# Side-chain preferences of a minibinder against a carrier domain

The target is a carrier domain-containing protein from Pseudonocardiaceae, with the sequence: MPTPAFDSILLRHLRFAPDGQPLEPDASLRELGLDSMRSVELLFDLEDHYQVTLDEEALNAATFATPRSLYDAVLRAGGSESGALAS

The starting design is a 90-residue minibinder: PRVIIHGGYPVTVKEEENRYTLYAKEKRLYAIMERDPNDPNYVILKLIKYDKNDPGSYDEQQLRIKVDSEESLERAKQYLDLMFFLDLAQ

Predicted complex (target, then binder):
């Protein structure tokens, strides 16, 4: 389940960020305005914040489809909220 | 150059000494990685989409990445692949 800390990073890269509402974990990131270039920039921020590197197998369209799928990829790479840098 | 099939589209992958390119002509989509000519420690990732109805019209986006090792250069290719295949899925 994506956390508020994760969502705050993700929201910086969404053109159509919801105002005052939580991100739905299964919402389409593409429909929320995440394009391919923003996806790589988001990847930089997530890898830096969580101190992980997503491997090649995780770098695909399914991973970047929703907040849940992207957060799960961060966890699979060994990320945790306790080890993350402050947002 | 290699040709792979992704989502039913032929994708050409072309690896050269100073350039790495992916393109799908059917989607008018090109992704290029080149060394920055002014600083060999950086690469420029370019994503180019041509307009279907206006030949010669295109959008281009760029991202500049520091590469200081063989590992970071390979990582930059993975970023280019990601950008390309995310747009190809559109």
């Amino acid at each position: 389940m994506p956390t508020p800390a994760f969502d705050s990073i993700l929201l910086r890269h969404l053109r159509f960020a919801p105002d005052g509402q939580p991100l739905e974990p299964d919402a389409s990131l593409r429909e929320l305005g995440l394009d391919s270039m923003r996806s790589v920039e988001l990847l930089f921020d997530l890898e830096d914040h969580y101190q992980v590197t997503l491997d090649e197998e995780a770098l695909n369209a399914a991973t970047f489809a929703t907040p849940r799928s992207l957060y799960d990829a961060v966890l699979r790479a060994g990320g945790s909220e306790s080890g993350a840098l402050a947002s | 150059p290699r040709v792979i099939i992704h989502g039913g589209y032929p994708v050409t992958v072309k690896e050269e000494e100073n350039r790495y390119t992916l393109y799908a002509k059917e989607k008018r989509l090109y992704a290029i990685m080149e060394r920055d000519p002014n600083d060999p420690n950086y690469v420029i990732l370019k994503l180019i989409k041509y307009d279907k109805n206006d030949p010669g019209s295109y959008d281009e986006q760029q991202l500049r990445i520091k590469v200081d090792s063989e590992e970071s250069l390979e990582r930059a290719k993975q970023y280019l692949d990601l950008m390309f295949f995310l747009d190809l899925a559109q």

All structures and outcomes described here are computational predictions, and none has been tested experimentally.

The site is a largely helical surface of the target, where M37, V40, L43, F44, L59 and F64 form a hydrophobic patch bordered by polar R30, S36, E47 and E56. The binder lays its helix across this patch through Y79, L82, M83 and L86, while Q61, L63 and I65 on its sixth strand cover the target's M37, V40 and F44. Binder R75 forms a salt bridge with target E47, and binder D87 a hydrogen bond with target S36. Each round mutates the binder and is compared with the baseline, the best design so far.

## The binder's helix

In round 1, the interaction made by the D87→P variant is predicted to lose strength against the baseline. Aspartate hydrogen-bonds to target S36, whereas proline only grazes it, and binder L86 also slips off that serine. New hydrogen bonds, from the backbone of binder M83 to S36 and from binder Q90 to target R30, apparently do not compensate. Proline lacks a polar side chain and may also distort the helix.

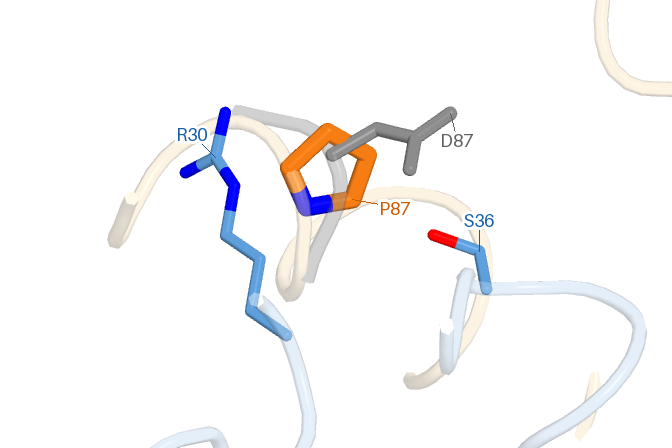
D87→P near target R30 and S36, with the old side chain in gray, the new one in orange and target residues in blue. The close-ups each come from a single predicted structure, whose polar contacts are dashed; the description keeps to bonds found in a majority of the models.

Round 2 introduces E71→A, and the modelled hold on the target is neither tighter nor looser. Neither residue makes a steady target contact from this helical position, so the charge seems dispensable.

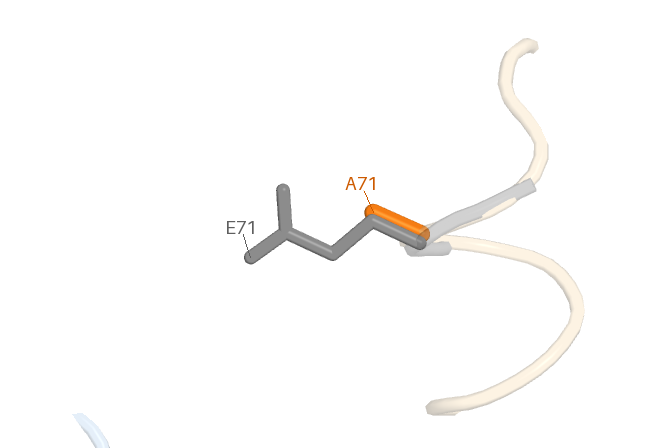
E71→A, with no target residue close enough to draw.

For D87→Q, in round 3, the predicted effect on binding is neutral. The glutamine amide preserves the hydrogen bond to target S36, which suggests that a longer, uncharged partner can serve in this setting. The starting design remains the baseline.

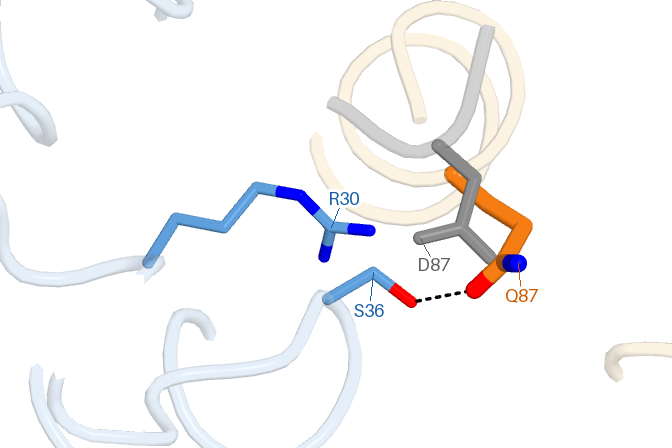
D87→Q beside target R30 and S36.

Round 4 combines Q78→A and L82→F, and the interaction is predicted to gain strength. Alanine still rests against target E56, as glutamine did. Phenylalanine keeps the leucine's contacts with target L59, N60 and F64 and extends to S39 and V40. Elsewhere, binder L47 now meets target M37, and binder Y79 reaches target L59. The broad aromatic ring plausibly fills the hydrophobic patch more completely, although neither mutation is tested alone. Both are carried into the new baseline.

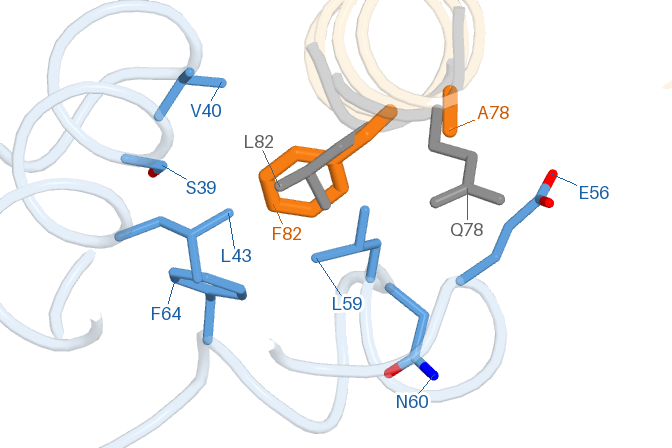
Q78→A and L82→F among target S39, V40, L43, E56, L59, N60 and F64.

## The S36 contact and the supporting scaffold

Round 5 pairs Y50→P with D87→Q, and the predicted hold is much looser. The variant cannot be placed on the target with confidence, so its contacts cannot be read. Binder Y50 has no steady target contact in the baseline, but it lies in the fifth strand, where proline could disrupt backbone hydrogen bonding. This round cannot separate that possibility from an effect of the glutamine.

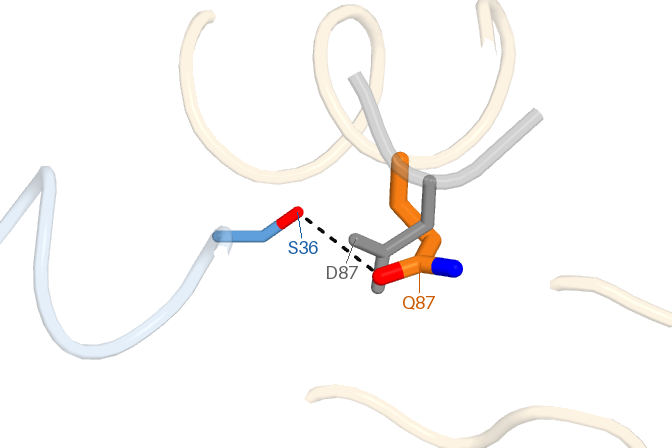
D87→Q, one of the paired mutations, near target S36.

In round 6, D87→S is computed to be strongly unfavorable for binding. Serine scarcely reaches target S36 and is probably too short to reproduce the aspartate's hydrogen bond. Binder L47 also leaves target M37, while binder Y79 gains a hydrogen bond to target E47.

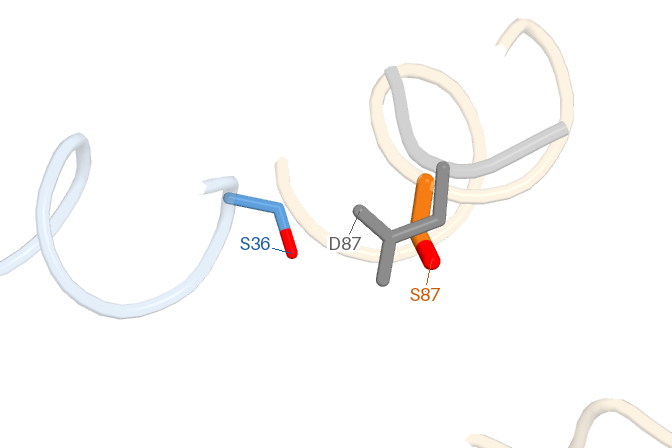
D87→S beside target S36.

The E17→P variant of round 7 is predicted to keep the strength of the baseline. This binder loop position has no steady target contact before or after, and loops often accommodate proline. The contact between binder L47 and target M37 disappears here too, so losing it need not be costly.

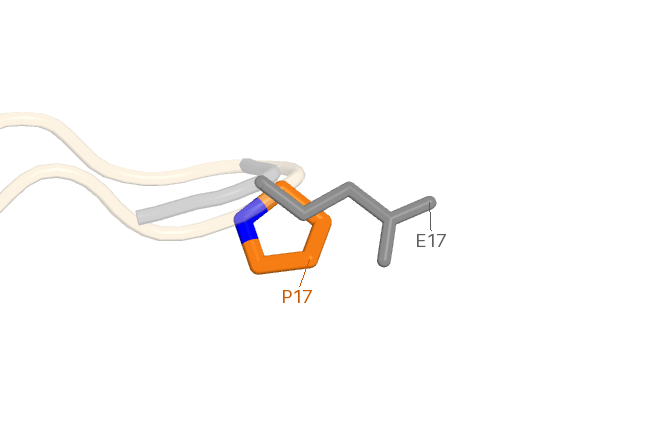
E17→P, with no target residue within drawing range.

Round 8 makes D87→Q alone, now alongside A78 and F82, and the modelled hold is much looser. Glutamine still hydrogen-bonds to target S36. As with serine, binder Y79 gains a bond to target E47 and binder L47 loses target M37, but these changes do not explain so large a decline. A mutation tolerated in the starting design can thus be costly in a close relative, and the glutamine could have been enough to cause the result of round 5.

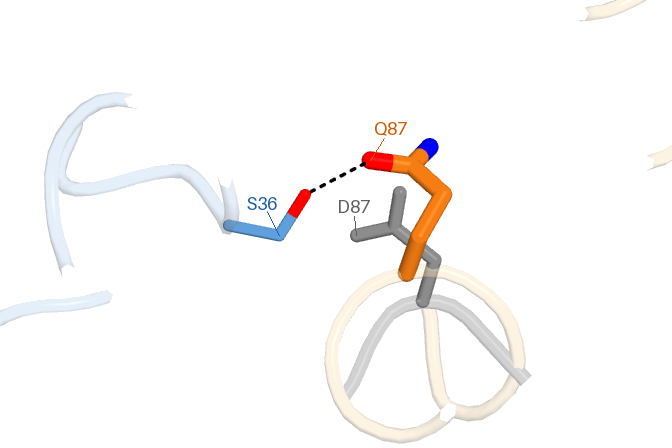
D87→Q next to target S36.

## The hydrophobic patch and its margins

In round 9, Q61→T together with Q62→S is predicted to be unfavorable for binding. Binder Q61 lies against target M37, which the shorter threonine only brushes. Position 62 is marginal to M37 with either side chain, and binder L47 again loses that methionine. Reduced cover of M37 is a plausible cause, though the two mutations are not separated here.

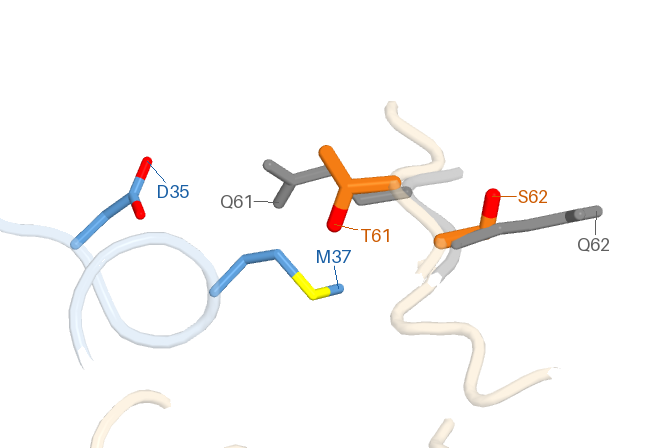
Q61→T and Q62→S near target D35 and M37.

Round 10 combines Q61→N and Y79→H, and the interaction is predicted to lose a great deal of strength. No reliable binding arrangement emerges. In the baseline, binder Q61 covers target M37, and binder Y79 sits against target V40, L43, F44 and L59. Asparagine shortens the first side chain and histidine places a polar ring at a hydrophobic site, so either could be responsible.

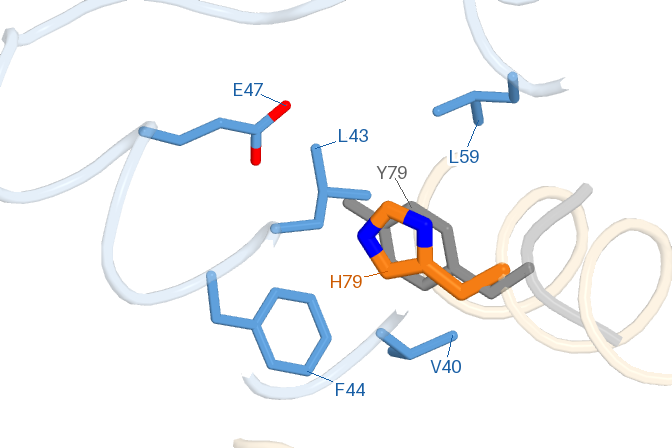
Y79→H, one of the paired mutations, among target V40, L43, F44, E47 and L59.

With M83→A in round 11, the computed hold is much looser. Methionine spans target S36, M37 and V40, whereas alanine retains only S36. Binder L63 also loses target M37 and binder F82 loses target V40, although binder Y79 gains the bond to target E47. Removing the long nonpolar side chain probably leaves a cavity that loosens the surrounding packing.

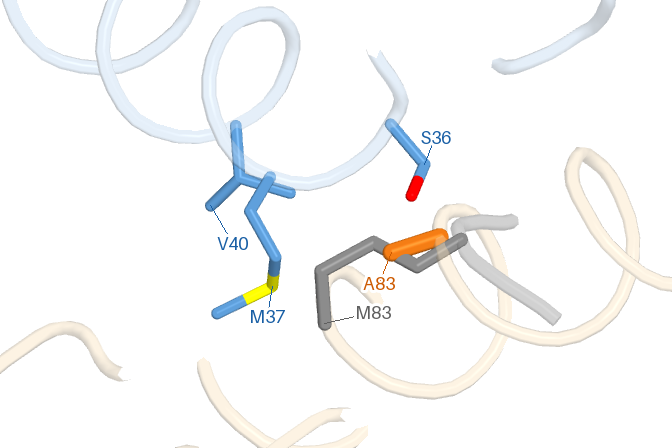
M83→A facing target S36, M37 and V40.

A89→L, in round 12, is neutral for predicted binding. Neither side chain engages the target steadily from this end of the binder's helix, so the added hydrophobic surface appears to go unused.

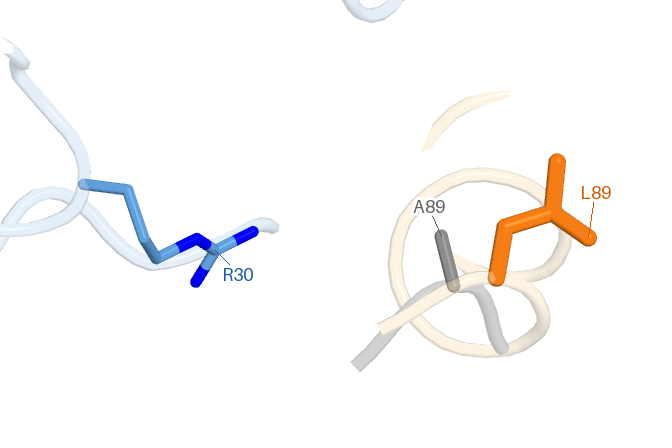
A89→L, with target R30 nearby.

In round 13, the interaction made by the Y79→L variant is predicted to gain strength. Leucine keeps target V40 and F44 but gives up L43 and L59, and binder L63 loses target F44. The contacts alone therefore do not explain the gain. A compact, wholly nonpolar side chain may simply fit better beside binder F82, with no hydroxyl to accommodate. The baseline now carries A78, L79 and F82.

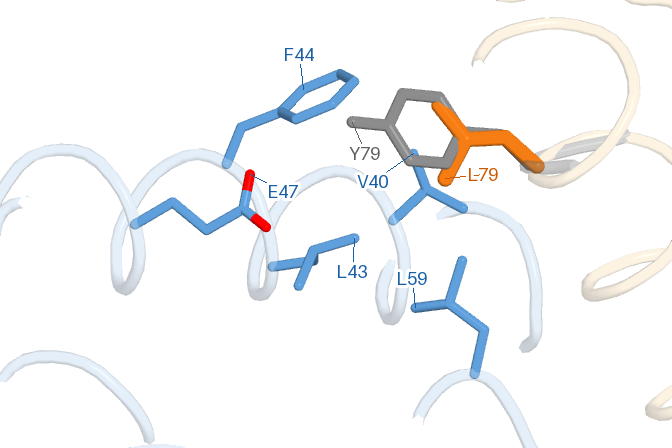
Y79→L among target V40, L43, F44, E47 and L59.

## The strands and the helix end

Round 14 makes Q61→T alone, and the modelled hold is looser. Close packing against target M37 again dwindles to a glancing contact, with no other contact changing. This supports the inference from round 9 that the reach of glutamine matters, presumably because its methylene groups can lie along the methionine.

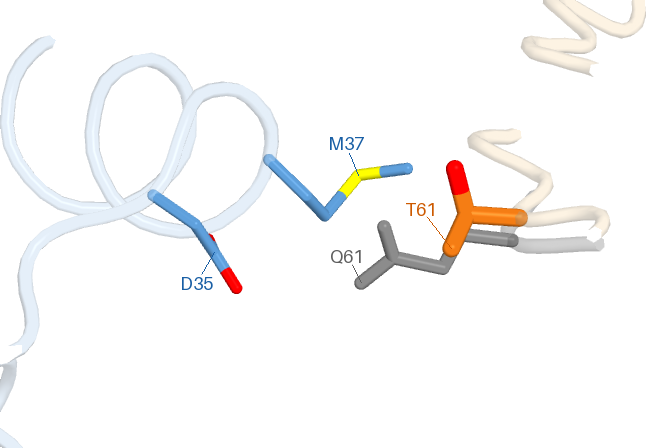
Q61→T near target D35 and M37.

For H6→Q, in round 15, the expected effect on binding is neutral. The position lies in the binder's first strand, and neither residue has a lasting contact with the target.

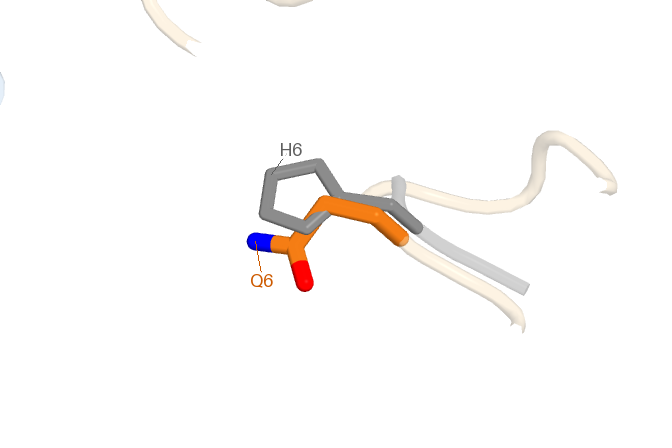
H6→Q, with no target residue near enough to show.

Round 16 joins I65→V with D87→Q, and the interaction is predicted to weaken sharply. Valine, one carbon smaller than isoleucine, nearly loses target F44, and binder L79 loses target V40. Yet glutamine hydrogen-bonds to target S36, backbone hydrogen bonding to that serine appears at binder positions 83 and 87, and binder L63 regains F44. Extra hydrogen bonds evidently do not guarantee a better prediction. Given round 8, the decline cannot be assigned to valine alone.

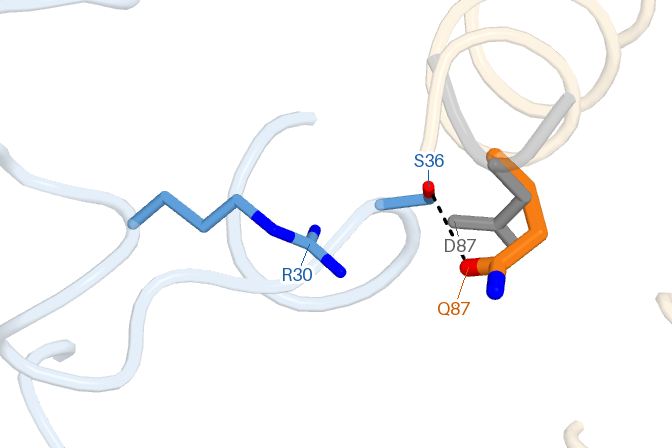
D87→Q, one of the paired mutations, beside target R30 and S36.

With L86→M and D87→A in round 17, the computed hold is looser. Methionine preserves the leucine's contacts with target S36 and A61, but alanine has no side-chain group to hydrogen-bond with S36 and hardly meets it. Binder L79 also loses target V40. The missing bond is a likely contributor, although the methionine's own effect is unresolved.

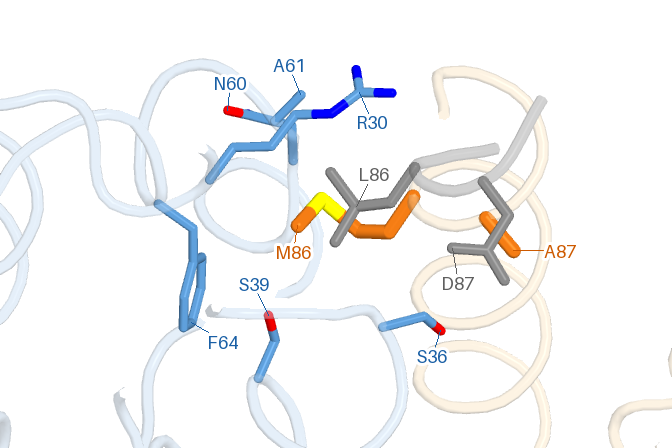
L86→M and D87→A among target R30, S36, S39, N60, A61 and F64.

In round 18, L47→Q with D87→Y is predicted to be strongly unfavorable for binding. Binder position 47, in the fifth strand, exchanges packing on target M37 for a hydrogen bond to target S36. Tyrosine forfeits the aspartate's bond and makes only a slight contact with S36, and binder L79 again loses target V40. Supplying the serine with a different partner does not rescue this variant, though neither mutation can be singled out.

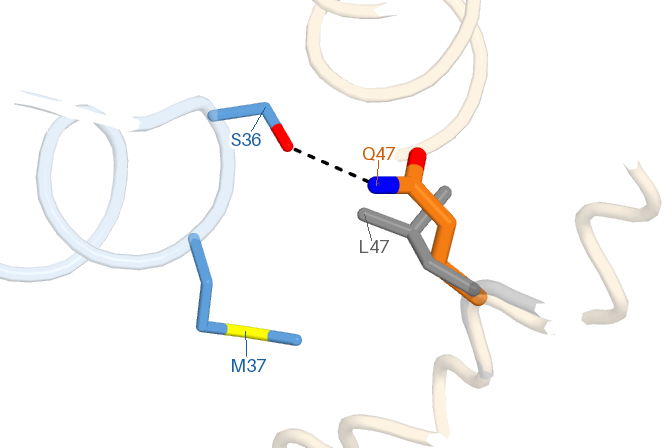
L47→Q, one of the paired mutations, near target S36 and M37.

## What the target favors

The best design is that of round 13, carrying Q78→A, Y79→L and L82→F. It has a confidently modelled interface and is predicted to bind far better than the starting design.

Its sequence is: PRVIIHGGYPVTVKEEENRYTLYAKEKRLYAIMERDPNDPNYVILKLIKYDKNDPGSYDEQQLRIKVDSEESLERAKALLDFMFFLDLAQ

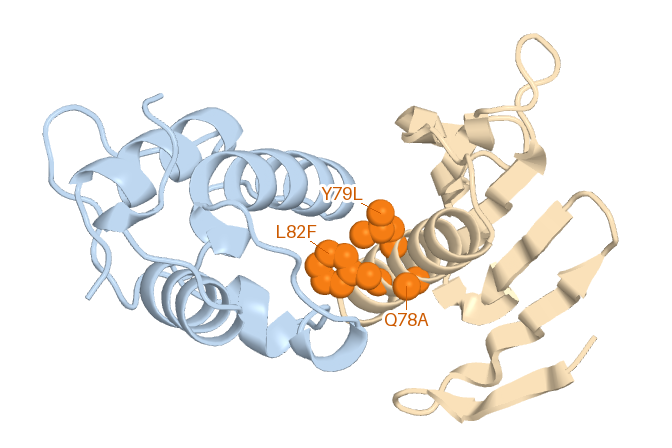
The final complex, with the target in pale blue, the binder in pale orange and side chains that differ from the start as orange spheres.

The predictions favor a well-fitted nonpolar face on the binder's helix. They prefer leucine to tyrosine at 79, against target V40 and F44, and a long side chain such as methionine at 83, over target S36, M37 and V40. Phenylalanine at 82, reaching from target V40 to F64, is favored in combination with alanine at 78. On the binder's strands, position 61 benefits from the reach of glutamine toward target M37, while L47, L63 and I65 complete the cover of M37, V40 and F44, though their individual contributions are not established.

At the polar rim, aspartate at binder position 87 is the most dependable partner for target S36. No replacement improves on it, and glutamine matches it only in the starting design. The best design also retains binder L86 against target S36 and A61, binder R75 bonded to target E47 and the L54 backbone, and binder Q90 against target R30. None of these is mutated in isolation.

The predictions argue against shortening binder positions 61 or 83 and against replacing D87, even with a residue that keeps its hydrogen bond. The mutations tried at binder positions 6, 17, 71 and 89, which lack steady target contacts, make little difference to predicted binding.